How does a protein grip a surface that is oily in some places and charged in others? Nonpolar side chains favor burial, while charges and exposed backbone need partners to replace the water they lose. Our target, ribosomal-protein-alanine N-acetyltransferase from unclassified Deltaproteobacteria, poses this problem where a strand runs near a helix bearing aromatic and charged residues. All structures and binding effects here are computed rather than measured, and could be mistaken.

Target sequence: MNCQGLRVTPLDHSDLAPVAAVEQTLADSWSRHGLEAELAQPAGWQLVVRTTDGGAVLAYVFGRTVTDEGEILRLAVLPTARRRGVGSFLLRYLLDLLGRQGVRVCHLEVRAGNHGAIRLYEKMGFTVSGRRRAYYAVPPEDAVLMTKQPRQGEQA

The binder is a nanobody, numbered sequentially rather than by an antibody scheme, with binding loops CDR1, CDR2 and CDR3. Each trial alters the current lead, the best design so far, beginning with this sequence: EVQLVESGGGLVQPGGSLRLSCTASGMTGDILFMGWYRQAPGNQRELAATIYSDGDTFYADSVKGRFTISRDKNTVYLQMNSLKPEDTAVYYCHLAIFKSDDGGYFYWGQGTQVTVSS

Computed backbone of the complex, before any changes:
């Protein structure tokens, strides 16, 4: 019996259209222009998750690394993939990758009222490290800052 | 093709123990980590434990101190002690590999049922 498999790759230009389409189905969506701008960011990294048969986008993450600090700017998992643990796979893969690249700390910001996302990040080992008042503008809302130290993995 | 063969699930009374095992075969590339996810009915699949290629481990808070993960080559084990009804779930073996010039691959097994009857 064949195992179910996922493939995680760097996001490339051919992924932008399907990612933009998925983004429009999610809360706090980024525009196509915003996605393109972030893909062009020199310090940026972007990963996409698909089934191993090259199927539809299931999840993606955008972030940046400056020196030894990383920041997750956007992590999205399609609702149909959420019950399968795809988000935790992507986070575990990402944090292992960042750790092996010398990243010593990874940060993110989330709306203070987004208790579901905060619980997910806590279960993945992130802890609250701060709060920024009125960080989000539309609607106004505080951001909760969360931080995790990626593990330093074995080099190939 | 990659295959994951799980065993060791079953029915156990609260306070009891089970040992899960999972053997990976048919893969190319380097193992990054192996581990166990679990899914109770109606819930999202959650990570229980992971062991990395260098031997380092991660445990969810809900299982710390009760579960021990270990690996011998392509086989990962989960020793589950002091089992509680809340541990009732399907346990899925998980494998992450890296293939140079190709990327990361994640695989799950079919799952093995663990039932802790109160």
């Amino acid at each position: 019996m064949n195992c179910q498999g996922l493939r995680v790759t760097p996001l490339d230009h051919s992924d932008l259209a399907p990612v933009a389409a998925v983004e429009q189905t999610l809360a706090d969506s980024w525009s196509r222009h915003g996605l393109e701008a972030e893909l062009a960011q020199p310090a940026g990294w972007q990963l996409v998750v698909r089934t191993t048969d090259g199927g539809a986008v299931l999840a993606y993450v955008f972030g940046r690394t400056v020196t030894d600090e990383g920041e997750i700017l956007r992590l999205a998992v399609l609702p149909t993939a959420r019950r399968r643990g795809v988000g935790s796979f992507l986070l575990r893969y990402l944090l292992d990758l960042l750790g092996r690249q010398g990243v010593r700390v990874c940060h993110l910001e989330v709306r203070a009222g987004n208790h579901g996302a905060i619980r997910l990040y806590e279960k993945m080992g992130f802890t609250v490290s701060g709060r920024r008042r009125a960080y989000y503008a539309v609607p106004p809302e505080d951001a909760v800052l969360m931080t995790k130290q990626p593990r330093q993995g074995e080099q190939a | 093709e990659v295959q994951l063969v799980e065993s060791g699930g079953g029915l156990v009374q609260p306070g009891g123990s089970l040992r899960l095992s999972c053997t990976a075969s048919g893969m190319t590339g380097d193992i990054l980590f192996m581990g166990w996810y679990r899914q109770a009915p109606g819930n999202q699949r959650e990570l229980a434990a992971t062991i990395y290629s260098d031997g380092d481990t991660f445990y969810a808070d809900s299982v710390k101190g009760r579960f021990t993960i270990s690996r011998d080559k392509n086989t990962v084990y989960l020793q589950m002690n002091s089992l509680k009804p809340e541990d009732t779930a399907v346990y899925y073996c998980h494998l992450a590999i890296f293939k140079s010039d190709d990327g990361g691959y994640f695989y799950w097994g079919q799952g093995t049922q663990v039932t802790v009857s109160s």

## Trial 1: Positions 32 and 104

The binder's Leu32, in CDR1, rests against the target's Tyr93, while Gly104, in CDR3, forms a backbone-to-backbone hydrogen bond with the target's Val8. If the binder carried L32R/G104L, would its binding get stronger?

No, it is predicted to weaken sharply, and no reliable bound arrangement emerges. Arginine brings positive charge to an arginine-rich surface, and leucine may crowd the backbone pairing. Either could be responsible.

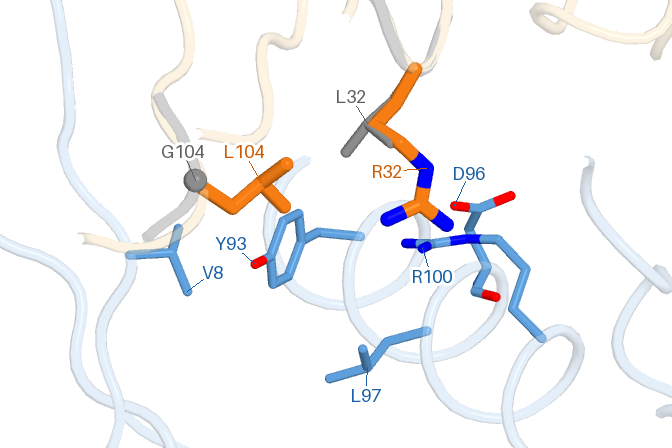
G104L and L32R are overlaid on the earlier pose near target Val8 and Tyr93, with old side chains gray, new ones orange and target residues blue. The close-ups each come from a single predicted structure, whose polar contacts are dashed; the discussion ignores those that don't recur across predictions.

## Trial 2: Positions 56 and 107

Asp56 in CDR2 forms a salt bridge with the target's Arg151, and Tyr107 in CDR3 lies against the target's Cys3 and Gly5. What's the likely effect of D56N/Y107F?

Likely a large loss in binding, with the binder's placement left uncertain. Asparagine lacks the charge a salt bridge requires. Phenylalanine removes a hydroxyl, although the contacts show no hydrogen bond depending on it.

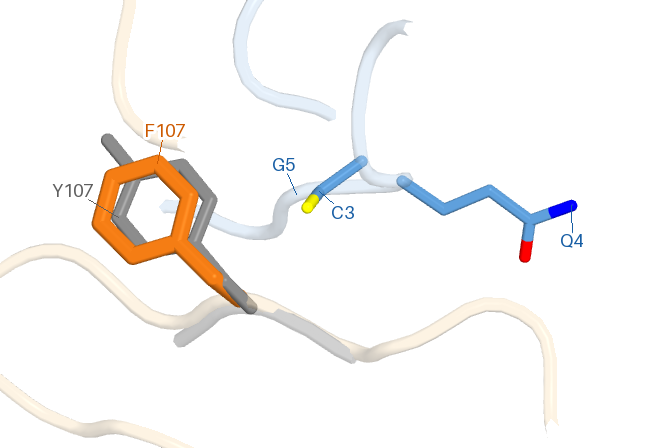
Y107F is overlaid on the earlier pose beside target Cys3, Gln4 and Gly5.

## Trial 3: Positions 53, 102 and 104

Ser53 in CDR2 hydrogen-bonds to the target's Glu154. In CDR3, Asp102 holds the target's Arg7 through its charge and backbone, and Gly104 pairs with the target's Val8. Will the target be bound less tightly after S53K/D102E/G104D?

Yes, far less tightly in the prediction, which settles on no clear complex. Replacing Gly104 is again a suspect, though the longer side chains at 53 and 102 may also fit poorly.

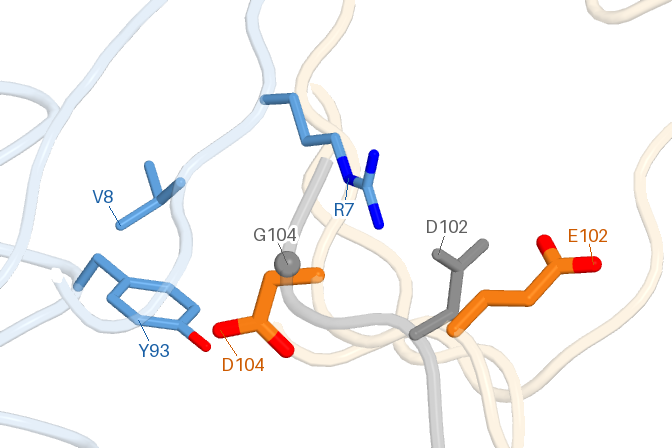
G104D and D102E are overlaid on the earlier pose near target Arg7, Val8 and Tyr93.

## Trial 4: Positions 52 and 107

Tyr52 in CDR2 leans on the target's Asp96 and Arg151, and Tyr107 on its Cys3 and Gly5. If the binder carried Y52F/Y107W, would it bind more strongly?

No, binding is expected to weaken, and the docking becomes doubtful. Phenylalanine may suit charged neighbors less well than tyrosine, or tryptophan may be too bulky against the strand.

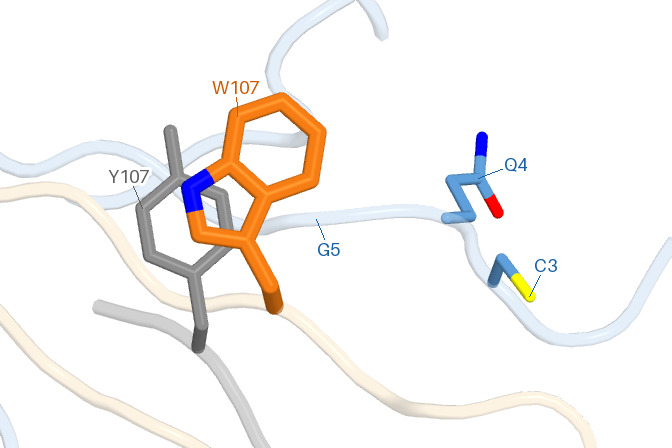
Y107W is shown with target Cys3, Gln4 and Gly5.

## Trial 5: Positions 58, 102 and 106

Phe58 in CDR2 only grazes the target's Lys123, while Asp102 bridges to its Arg7. Phe106 in CDR3 pairs with the backbone of the target's Leu6 and nestles among that residue, Val8, Phe89 and Tyr93. What's the likely effect of F58D/D102S/F106L?

Likely a gain in binding, so this becomes the current lead. Asp58 forms a salt bridge with Lys123, plausibly a better partner for lysine than a ring. Ser102 keeps only the backbone bond to Arg7, and Leu106 retains its hold on Leu6 and Phe89. The binder shifts, bringing its Asp30 into a salt bridge with the target's Arg100 and losing some framework contacts. No single substitution can claim the credit.

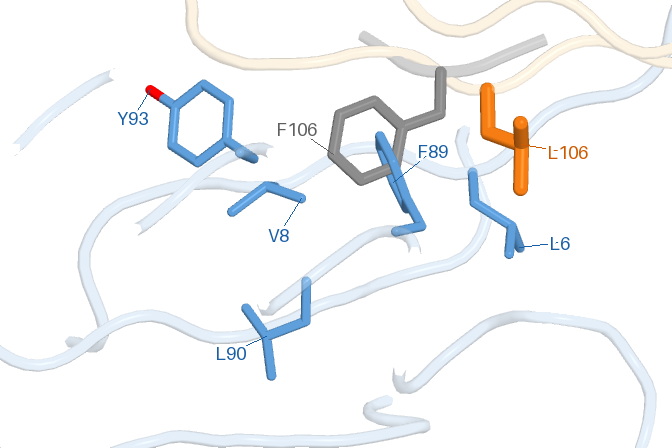
F106L is shown among target Leu6, Val8, Phe89 and Tyr93.

## Trial 6: Positions 105 and 107

Tyr105 in CDR3 hydrogen-bonds to the target's Arg7 and lies against it and Thr52. The binder's Tyr107 touches the target's Cys3. Will the target be bound less tightly after Y105V/Y107F?

Yes, much less tightly, according to a prediction that cannot place the binder reliably. Valine offers neither a broad ring nor a hydroxyl to the arginine, but Y107F may contribute too.

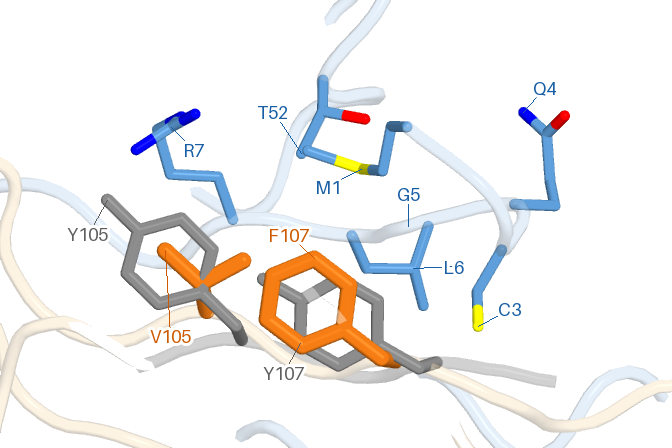
Y105V and Y107F are shown with target Cys3, Gly5, Arg7 and Thr52.

## Trial 7: Positions 101 and 106

Asp101 in CDR3 has no lasting contact with the target, while Leu106 sits against the target's Leu6 and Phe89. If the binder carried D101E/L106Y, would its binding get stronger?

Yes, it is predicted to get much stronger, giving a new lead. Glu101 reaches the target's Leu97, and Tyr106 keeps the earlier contacts while touching the target's Gly85 and hydrogen-bonding to the backbone of its Arg84. The binder's backbone at 100, 101 and 103 now bonds to the target's Tyr93, although hydrogen bonds to its Arg7 are lost. The gain may come from CDR3 settling around Tyr93.

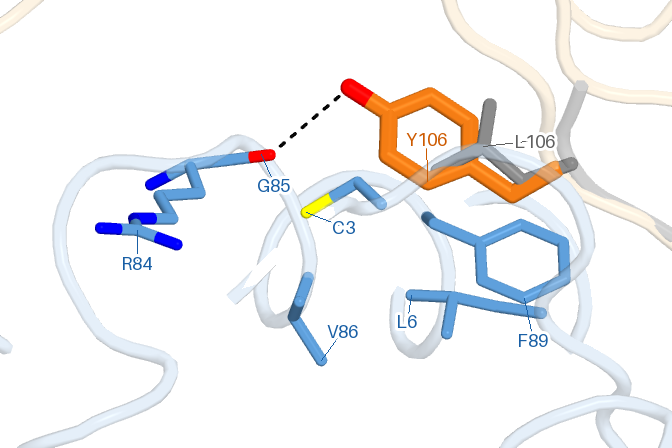
L106Y is shown with target Leu6, Arg84, Gly85 and Phe89.

## Trial 8: Positions 33 and 106

Phe33 in CDR1 contacts the target's helix at Ser88, Phe89 and Arg92. Tyr106 lies by the target's Leu6 and Phe89 and bonds to the backbone of its Arg84. What's the likely effect of F33Y/Y106F?

Likely a steep loss in binding, with no dependable complex. An added hydroxyl at 33 may crowd the helix, while removing one at 106 presumably forfeits the Arg84 bond.

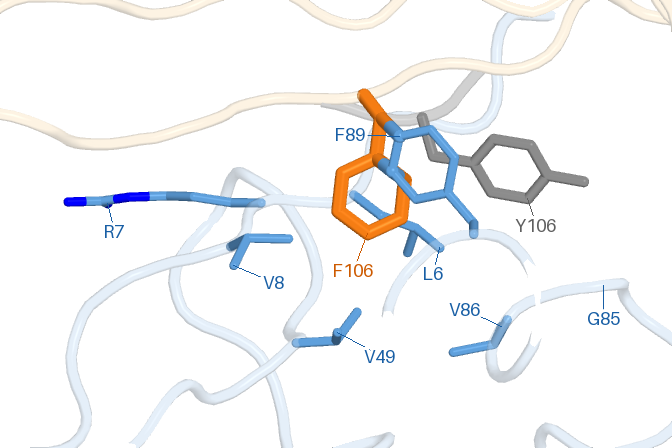
Y106F is shown with target Leu6, Val8, Gly85 and Phe89.

## Trial 9: Positions 52 and 107

The binder's Tyr52 now rests on the target's Arg92 and Met124, and Tyr107 on its Gly5. Will the target be bound less tightly after Y52N/Y107F?

Yes, the predicted hold is far weaker, and the binder's position is unresolved. Asparagine probably cannot cover what the ring did. Y107F again accompanies a large loss, but is never tested alone.

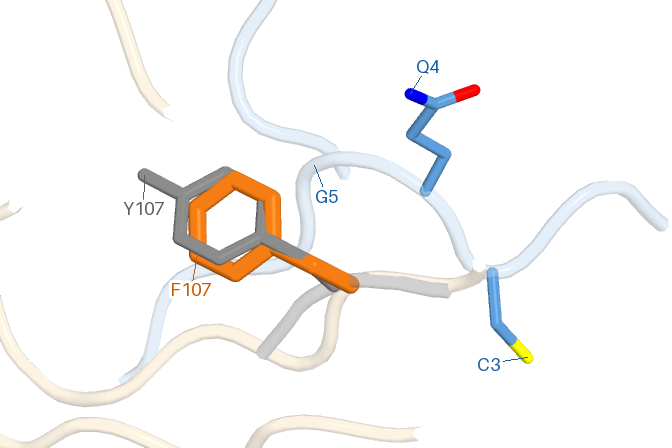
Y107F is overlaid on the earlier pose next to target Cys3, Gln4 and Gly5.

## Trial 10: Positions 103 and 106

Gly103 in CDR3 bonds through its backbone to the target's Tyr93, while Tyr106 spans the target's Leu6, Arg84, Gly85 and Phe89. If the binder carried G103E/Y106L, would it bind more strongly?

Yes, computed binding strengthens, and this variant takes the lead. Glu103 keeps the Tyr93 bond and adds a salt bridge to the target's Arg7, which also regains its hydrogen bond with the binder's Tyr105. The binder's Ser102 now meets the target's Pro10 and Tyr93. Leu106 gives up Arg84 and Gly85, so that hydroxyl bond seems dispensable here, perhaps offset by the new charge pair.

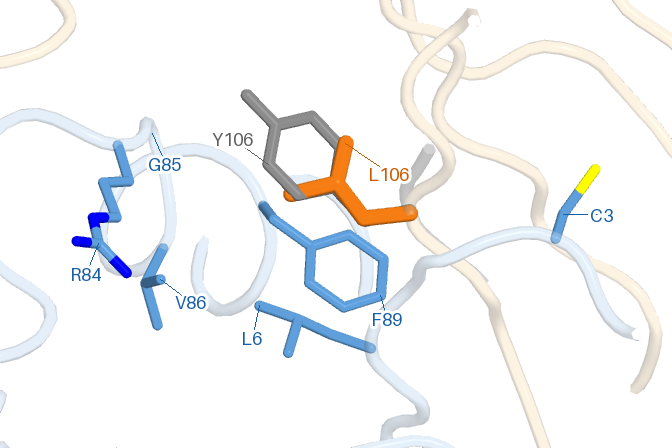
Y106L is shown with target Leu6, Arg84, Gly85 and Phe89.

## Trial 11: Positions 98, 100 and 102

In CDR3, Phe98 lies across the target's Tyr93, Asp96, Leu97 and Arg100. The backbones of Ser100 and Ser102 bond to that Tyr93, and Ser102 also touches the target's Pro10. What's the likely effect of F98Y/S100T/S102N?

Likely a loss in binding. Tyr98 keeps only Leu97, Thr100 loses steady contact, and Asn102 keeps only Pro10. The binder shifts, breaking the bridge from its Asp30 to the target's Arg100. The bulkier side chains may together unseat the loop.

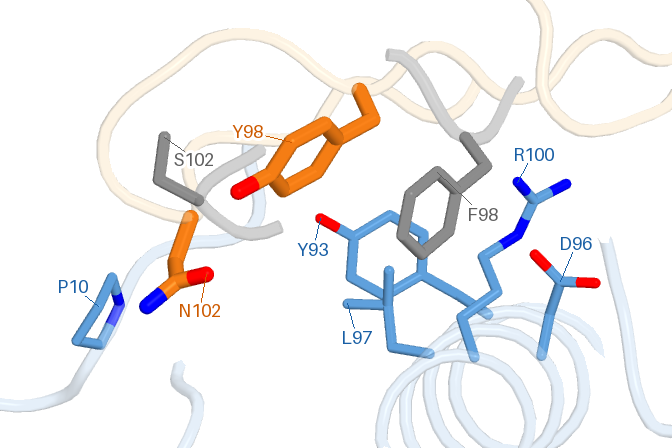
F98Y and S102N are shown with target Pro10, Tyr93, Asp96, Leu97 and Arg100.

## Trial 12: Positions 33 and 58

The binder's Phe33 touches the target's Phe89 and Arg92, and Asp58 bridges to its Lys123. Will the target be bound less tightly after F33L/D58E?

No, about equally tightly in the model, so the lead stands. Glu58 preserves the salt bridge, suggesting that charge matters more than length there. Leu33 makes no steady contact, so the ring appears nonessential.

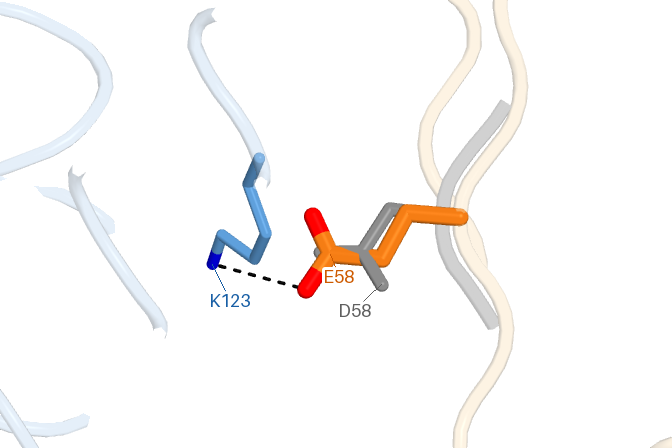
D58E is shown with target Lys123.

## Trial 13: Positions 101, 102 and 104

The binder's Glu101 and Ser102 bond to the target's Tyr93 and touch its Leu97 and Pro10, respectively. Gly104 pairs with its Val8. If the binder carried E101D/S102D/G104A, would its binding get stronger?

No, it is expected to weaken instead. Asp101 keeps its contacts, Asp102 loses the Tyr93 bond, and the binder's Tyr52 leaves the target's Met124. Ala104 stays paired and adds contacts with the target's Val8, Phe89 and Tyr93. These could reflect crowding, but the contacts do not settle the cause.

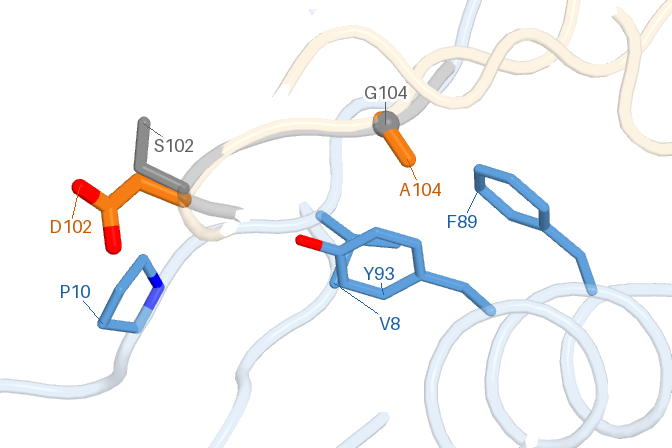
G104A and S102D are shown with target Val8, Pro10, Phe89 and Tyr93.

## Trial 14: Positions 100 and 102

The binder's Ser100 and Ser102 both offer backbone bonds to the target's Tyr93, with Ser102 also against its Pro10. What's the likely effect of S100D/S102D?

Likely no real change in binding, and the lead stays. Asp100 keeps its bond, Asp102 merely brushes the target, and the binder's Tyr105 loses its hydrogen bond to the target's Arg7. Tolerance of S102D here points toward E101D or G104A as the previous trial's problem.

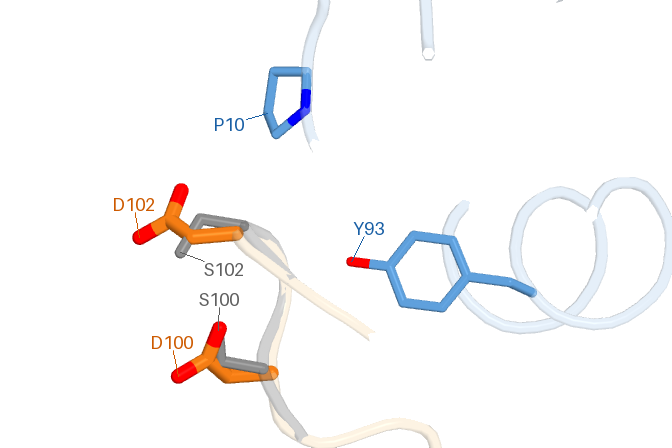
S102D and S100D are shown with target Pro10 and Tyr93.

## Trial 15: Positions 104 and 106

The binder's Gly104 and Leu106 pair with the target's strand at Val8 and Leu6, and Leu106 also presses against the target's Phe89. Will the target be bound less tightly after G104S/L106Q?

Yes, far less tightly by prediction, with no convincing bound arrangement. Serine may crowd the strand, and glutamine puts a polar amide into an oily patch.

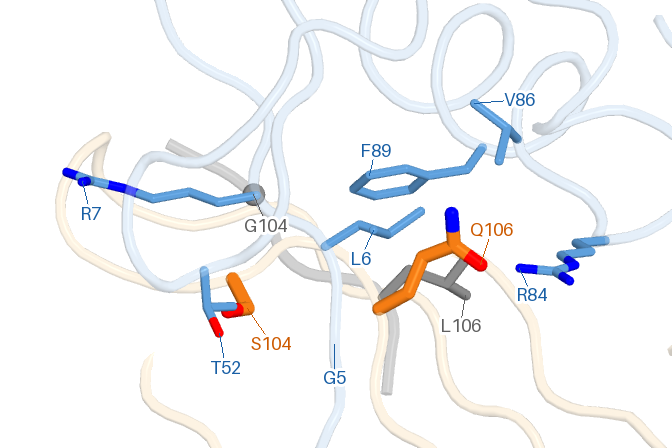
L106Q and G104S are overlaid on the earlier pose near target Leu6, Arg7 and Phe89.

## What this target wants

The best design comes from trial 10 and carries F58D/D101E/D102S/G103E/F106L. It is predicted to bind far better than the start, with a confidently modelled interface.

Final sequence: EVQLVESGGGLVQPGGSLRLSCTASGMTGDILFMGWYRQAPGNQRELAATIYSDGDTDYADSVKGRFTISRDKNTVYLQMNSLKPEDTAVYYCHLAIFKSESEGYLYWGQGTQVTVSS

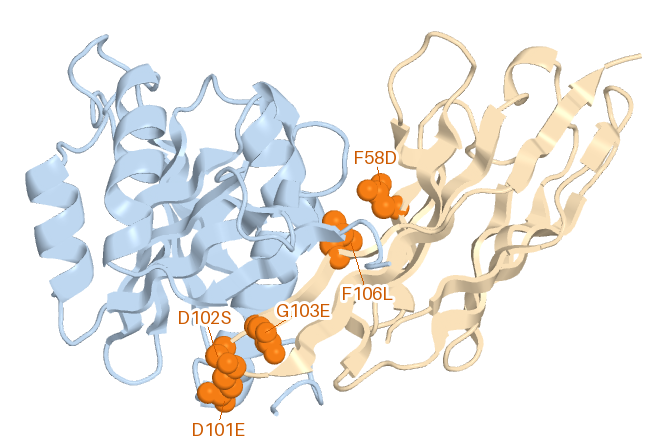
The final complex shows the target in pale blue, the binder in pale orange and side chains that differ from the start as orange spheres.

The predictions favor a binder that pairs its backbone with the target's strand, using Gly104, Leu106 and framework Trp108 against the target's Val8, Leu6 and Gln4. Position 106 suits a hydrophobic side chain, such as leucine or tyrosine, against the target's Leu6 and Phe89. On the helix, the binder's Leu32 and Phe98 provide cover, while backbone groups from 100 to 103, including that of Glu101, gather around the target's Tyr93.

Around this core, the predictions favor acids facing the target's positive charges: Asp30 to Arg100, Asp54 to Arg92 and Arg151, Asp56 to Arg151, aspartate or glutamate at 58 to Lys123, and Glu103 to Arg7.

They argue against replacing Gly104, putting a polar amide at 106, adding positive charge at 32 or 53, neutralizing Asp56, or giving up the tyrosines at 52, 105 and 107. Because every substitution is tested alongside others, each warning remains an inference.